# Substitutions at a nanobody interface with NusG

The nanobody covered a surface of the bacterial transcription factor NusG formed by two helical segments and the strands and loops beside them. This surface mixed hydrophobic side chains with acidic and basic ones. Nothing was tested in the laboratory, and all structures and binding effects were computed.

Target sequence: MITDQEKNWYVVRCFSGHEKKVREYLLEQIEEQGLNDRITDILIPTETVIEIRAGKKRTKEKNFFPGYILLEGVYDENVNNLVSNAPSVIGFLKADKNKKVPAPLKQDEVDRILGKVTHNKEVVASGGLVEIPFKKGDLVRVVDGPFKGFDGNIEEVYPEKLKLIVLVSIFGRKTPVEVDVNQVEPES

Starting nanobody: QVQLQESGGGLVQAGGSLRLSCAASGRSIGFYNAGWFRQAPGTEREFVAAIISVGGITYYADSVKGRFTISIDKAKNTVYLQMNSLKPEDTAVYYCAAAGNYLSEDTADYWGQGTQVTVSS

Modelled complex:
């Protein structure tokens, strides 16, 4: 039987926080074992968060899928052995525990996950940095979190933490509350 | 461990063309987002172009759109920057860069040494 060698995306489970070390190990082993034609991509599912610190923009990656790595390739025994024996790797994610072969991601899962990963990379690669559009004195509305629906003026901006202190009116009293920059919109 | 080596820089008259090459070694460049940055004396290093590992999508700074083309040859493990219709403003040291994820000056994992491009009027 001639098997079609289609590349698919697979999920690999690893210890949370070890994703970068696992990716580095696998990349080195792919080169050493000559598996570049079998494994063609390894992605850590991160989104880009822009920090502004003292007026300078800094880029920070936030993993939105901790303990998981995405691997594009042709699954076979050599790929399974490489991945399963890597330090901090638990193994390929399987459809159920009785299956010996991992299920590839479904196309809608691929499109959603890679679309989010690709979108973040597109924003950075285009130089389209997301600036914090807020400064002290700006009027904002809280649109998420425990203070949703309140309006107030920004008292302080903490660019390093992507936090704002907003003076909201609670029961007729101006009350400083801490919110994430993603939890507010400009009032205008 | 990826090592990046640029080549192809030089002196060219305005309106001319150059093709920069960035040879990668150690690992396949196909695992990375790769791109070009440039720095003129007295300025900050600025983004020029990038090619994204997923899907091969390309991005360009507004100042070079339509004139520069980034490409990759995975078999040669090399990233190219074709620069056409060069202007004196394009004079800079051009750096190749690669990142495992987000590619920016702050997040690039690997840099080349740079190659000088000088565009005379």

Residues were numbered sequentially along each chain, without an antibody numbering scheme. Each trial made one substitution in the template, the best binder up to that point.

## Trial 1: I57G

Binder Ile57, in CDR2, grazed target Thr118 and Glu122. Due to I57G, the predicted interaction was undermined. Glycine made no persistent contact, and binder Tyr102 lost a backbone hydrogen bond to target Glu61. Removing the side chain may have left the loop more flexible and less well supported.

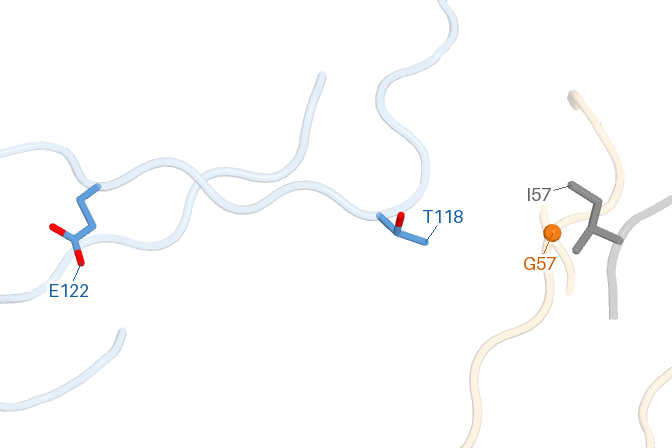
I57G beside target Thr118 and Glu122, with the old side chain in gray, the new residue in orange and the target residues in blue. Throughout, dashed lines are the polar contacts of just the one model drawn; the text follows the consensus of the predictions, so the two can differ.

## Trial 2: F31M

Binder Phe31, in CDR1, packed against target Leu27, Ile30, Ile39, Thr40 and Asp41, and its backbone hydrogen-bonded to target Arg23. The F31M variant showed greatly reduced predicted binding. It could not be placed reliably on the target, so its contacts were unknown. Flexible methionine, although hydrophobic, probably could not fill the site as a flat ring did.

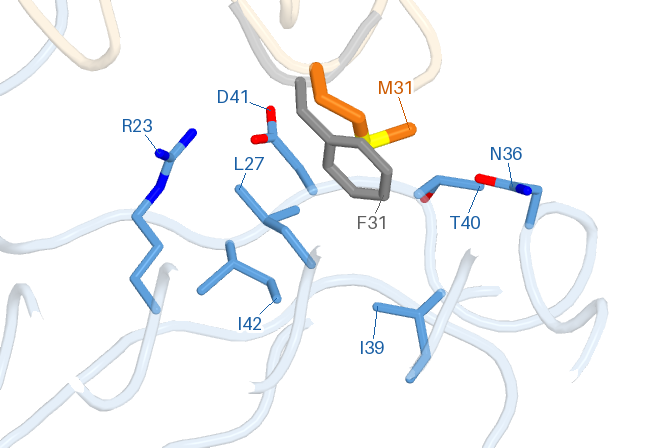
F31M, laid onto the template's pose, near target Arg23, Leu27, Ile39, Thr40 and Asp41.

## Trial 3: S53R

Binder Ser53, in CDR2, made only glancing contact with target Asp41 and Lys121. With S53R, the binder was predicted to hold the target more firmly, and this variant became the template. Arginine packed against Asp41 and formed a salt bridge with it, which apparently outweighed the nearby positive charge of target Arg23. Binder Asn101 gained a hydrogen bond to the backbone of target Ile44, while packing with target Leu43 and Glu61 diminished.

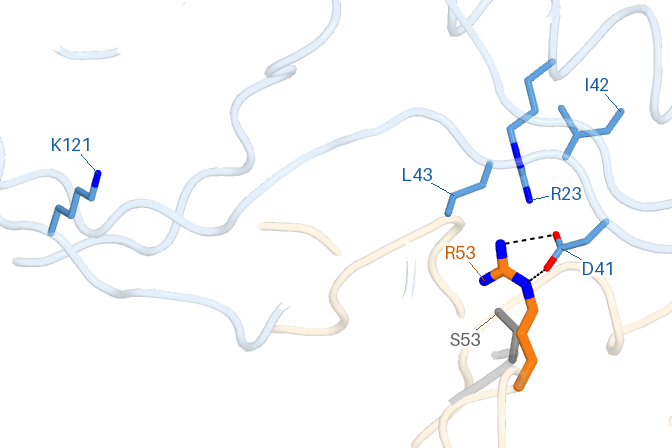
S53R among target Arg23, Asp41, Leu43 and Lys121.

## Trial 4: N33D

Binder Asn33, in CDR1, had no stable target contact in the current template. For the N33D variant, the computed strength of binding grew, and the substitution was carried forward. Aspartate packed against target Lys121 and formed a salt bridge with it. Because the two side chains are similar in size, the added charge was the likely cause. Binder Phe47 and Ile52 also gained packing on target Ala125 and Lys121, respectively, and several CDR3 contacts shifted.

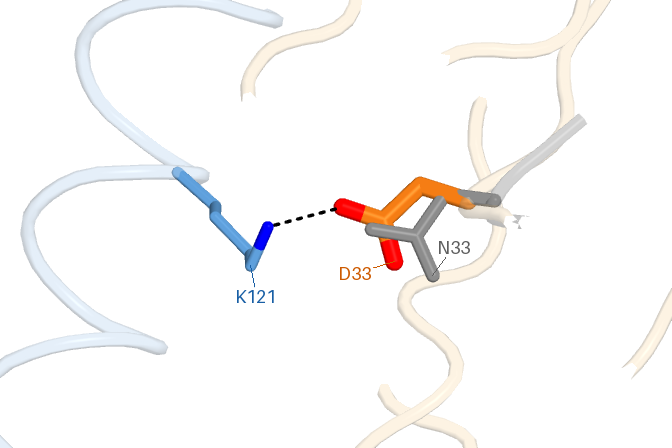
N33D beside target Lys121.

## Trial 5: F31I

F31I replaced the binder ring that lay against target Leu27, Ile30 and Ile39 through Asp41. Its predicted effect on binding was strongly detrimental. Isoleucine kept the backbone hydrogen bond to target Arg23 but packed only on Leu27, and binder Tyr102 lost contact with target Thr46. The shorter, branched side chain seemed unable to span the site.

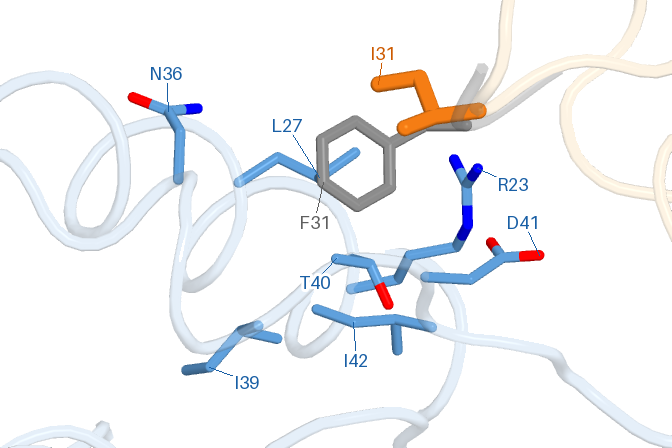
F31I near target Arg23, Leu27, Ile39, Thr40 and Asp41.

## Trial 6: R27E

Binder Arg27, in CDR1, formed a salt bridge with target Glu24 and packed on target Leu27. Due to R27E, the modelled interaction was weakened, and the template was kept. Glutamate still lay against Leu27, but the salt bridge was gone. Losing that charge pair on an acidic helix face probably explained the decline.

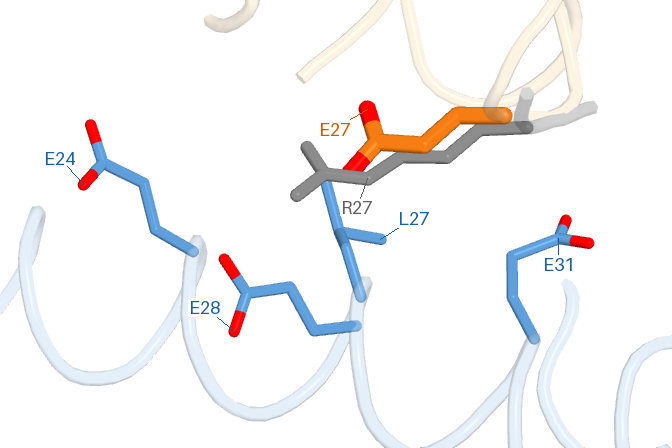
R27E facing target Glu24, Leu27, Glu28 and Glu31.

## Trial 7: D33E

Binder Asp33 packed against and paired with target Lys121. The D33E variant showed essentially unchanged predicted binding, so aspartate was retained. Glutamate preserved both interactions, although a few contacts elsewhere disappeared, including that of binder Phe47 with target Ala125. Charge appeared to matter more here than exact length.

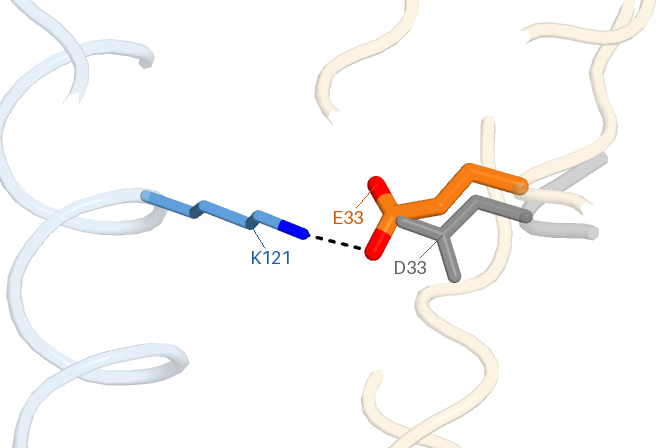
D33E beside target Lys121.

## Trial 8: R27S

R27S removed the binder arginine that paired with target Glu24 and rested on target Leu27. With this substitution, the binder was expected to hold the target less firmly. Serine only brushed target Leu27 and Glu31. A neutral residue was thus also unfavorable, suggesting that charge repulsion was not needed to explain the R27E result.

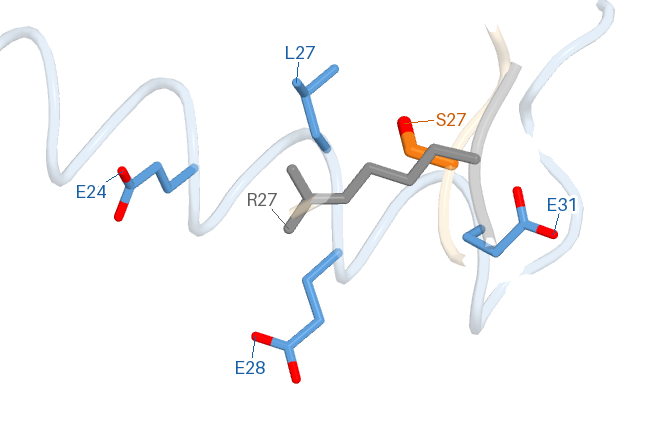
R27S facing target Glu24, Leu27, Glu28 and Glu31.

## Trial 9: D33T

D33T removed the binder carboxylate paired with target Lys121. For this variant, the predicted strength of binding shrank. Threonine made no lasting target contact, and the packing and CDR3 changes seen with N33D largely reversed. Both neutral residues examined here fared worse than aspartate, consistent with a benefit from the salt bridge.

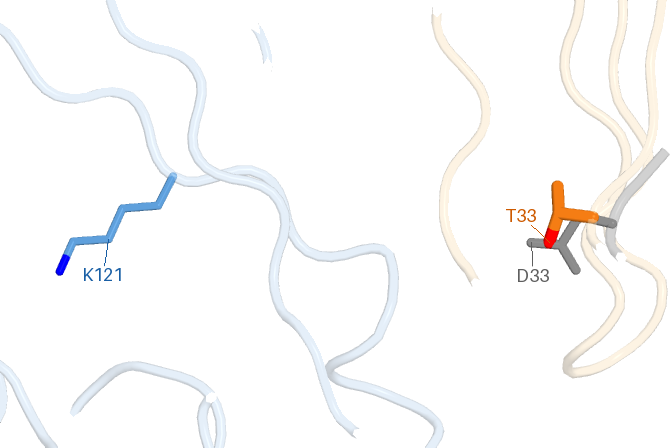
D33T beside target Lys121.

## Trial 10: F31E

F31E put an acid in place of the binder ring that contacted target Leu27, Ile30 and Ile39 through Asp41. The computed effect on binding was severely detrimental. No dependable binding orientation emerged. Loss of the ring was probably the main cause, as with methionine and isoleucine, and a charge beside hydrophobic residues and Asp41 may have added to it.

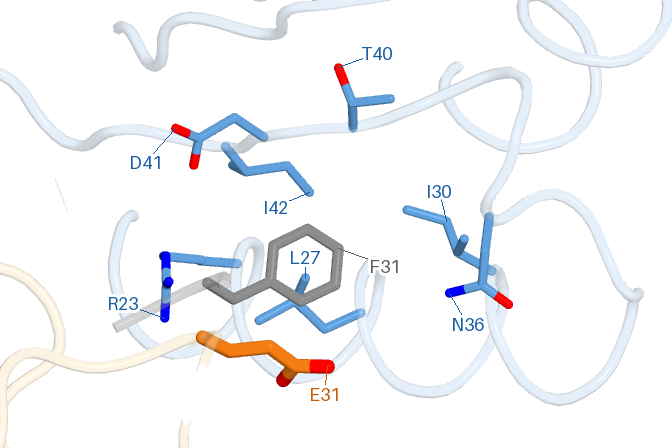
F31E, laid onto the template's pose, near target Arg23, Leu27, Ile30, Thr40 and Asp41.

## Trial 11: S28A

Binder Ser28, in CDR1, lightly touched target Glu31 and Asn36. S28A left the predicted interaction essentially undisturbed and was not adopted. Alanine made the same marginal contacts, so the serine hydroxyl appeared to contribute little.

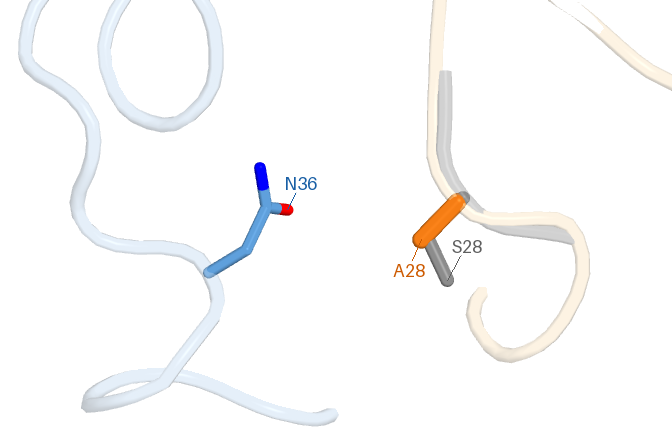
S28A beside target Asn36.

## Trial 12: R27N

R27N placed an amide where binder Arg27 had engaged target Glu24 and Leu27. The variant showed reduced binding in the model. Asparagine only skimmed target Leu27 and Glu31, and new packing of binder Thr107 on target Thr59 did not compensate. All three replacements had lost the Glu24 salt bridge, their likeliest shared defect.

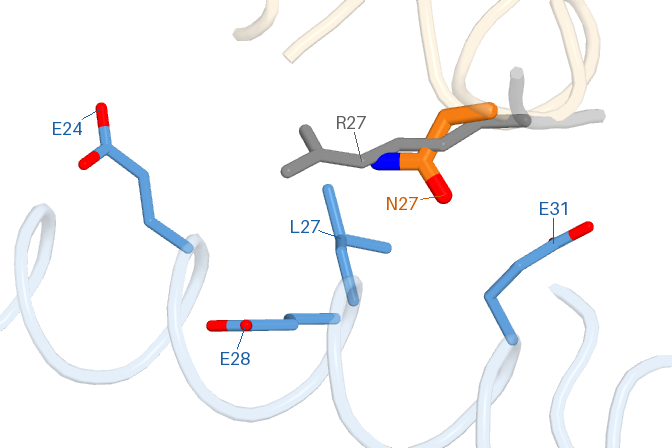
R27N facing target Glu24, Leu27, Glu28 and Glu31.

## Trial 13: Y102E

Binder Tyr102, in CDR3, hydrogen-bonded to target Thr46 and the backbone of Glu47, and also packed on target Thr48, Glu61, Asn120, Lys121 and Val124. With Y102E, the binder was predicted to hold the target about as firmly, and tyrosine was kept. Glutamate hydrogen-bonded to target Thr48, packed on Thr48, Thr59 and Glu61, and bonded to Glu61 through its backbone. Binder Tyr59 gained hydrogen bonds to the target backbone at Thr118 and Glu122. These polar contacts may have offset the lost packing.

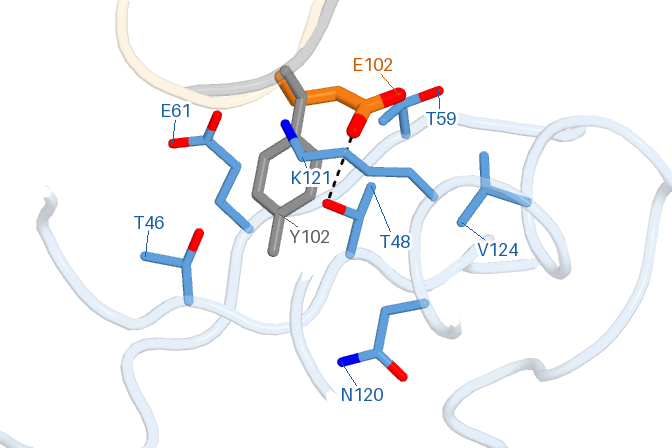
Y102E among target Thr46, Thr48, Thr59, Glu61, Lys121 and Val124.

## Trial 14: I52D

Binder Ile52, in CDR2, packed against target Lys121. For the I52D variant, the predicted strength of binding rose, making it the new template. Aspartate kept that packing and added a salt bridge to Lys121 and a hydrogen bond to target Thr118. Binder Val54, Gly55 and Tyr59 gained contacts with target Leu43, Thr118 and Lys121, respectively. Binder Asp33 lost its packing on the lysine but kept its salt bridge. The lysine therefore seemed to accommodate a second acidic partner, whose carboxylate could also engage the threonine.

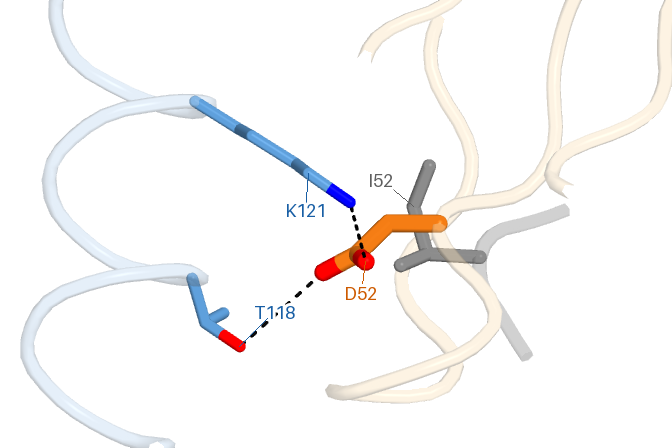
I52D beside target Thr118 and Lys121.

## Trial 15: F31Y

F31Y added a hydroxyl to the binder ring seated against target Leu27, Ile30 and Ile39 through Asp41. Its predicted effect on binding was about neutral, and phenylalanine stayed. Tyrosine kept the backbone bond to target Arg23 and the packing on Leu27, Thr40 and Asp41. It exchanged packing on Ile30 and Ile39 for hydrogen bonds to target Asn36 and the Ile39 backbone. That only this replacement was tolerated pointed to a need for an aromatic ring.

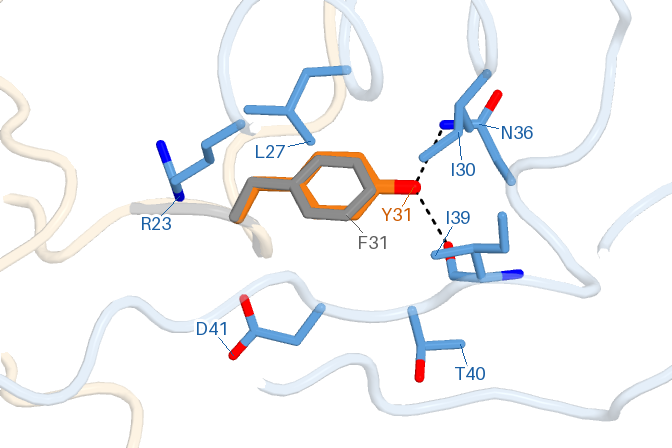
F31Y among target Arg23, Leu27, Ile30, Asn36, Ile39, Thr40 and Asp41.

## Trial 16: I57F

Binder Ile57 now packed on target Thr118 and Glu122. After I57F, the modelled interaction was largely undisturbed, and the template stood. Phenylalanine covered the same residues, while binder Tyr59 lost packing on target Lys121 and Glu122, and binder Arg27 lost a salt bridge to target Glu28. Together with I57G, this suggested that a hydrophobic side chain helped but extra bulk did not.

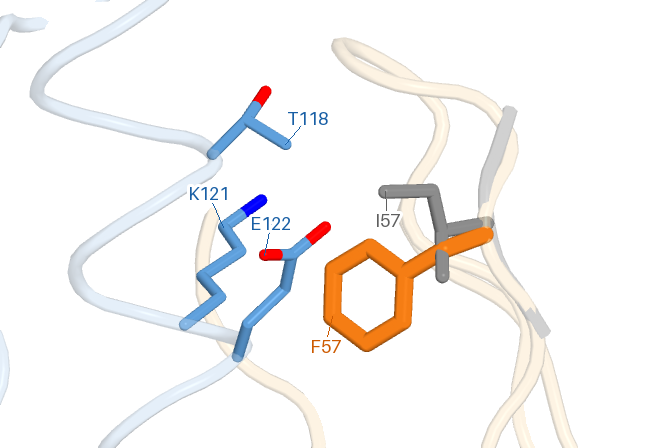
I57F near target Thr118, Lys121 and Glu122.

## Final design and preferences of the target

The best design carried N33D+I52D+S53R. It was predicted to bind far better than the starting nanobody, with a confidently modelled interface.

Final sequence: QVQLQESGGGLVQAGGSLRLSCAASGRSIGFYDAGWFRQAPGTEREFVAAIDRVGGITYYADSVKGRFTISIDKAKNTVYLQMNSLKPEDTAVYYCAAAGNYLSEDTADYWGQGTQVTVSS

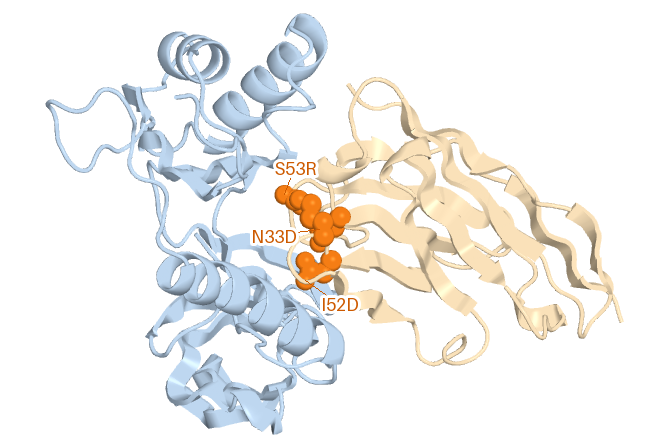
The final complex, with the target in pale blue, the binder in pale orange and the side chains that differ from the start as orange spheres.

The predictions favored an aromatic anchor supported by complementary charges. Binder position 31 needed phenylalanine or tyrosine against the target patch around Leu27 and Ile39 through Asp41. Arginines suited binder position 27, facing target Glu24 and Glu28, and position 53, facing target Asp41. Target Lys121 was best met by acids, with aspartate or glutamate at binder position 33 and aspartate at position 52.

A hydrophobic side chain at binder position 57 was favored over glycine, whereas positions 28 and 102 each tolerated the one alternative tried. The predictions argued most strongly against nonaromatic residues at position 31, and also against removing the positive charge at 27 or the negative charge at 33.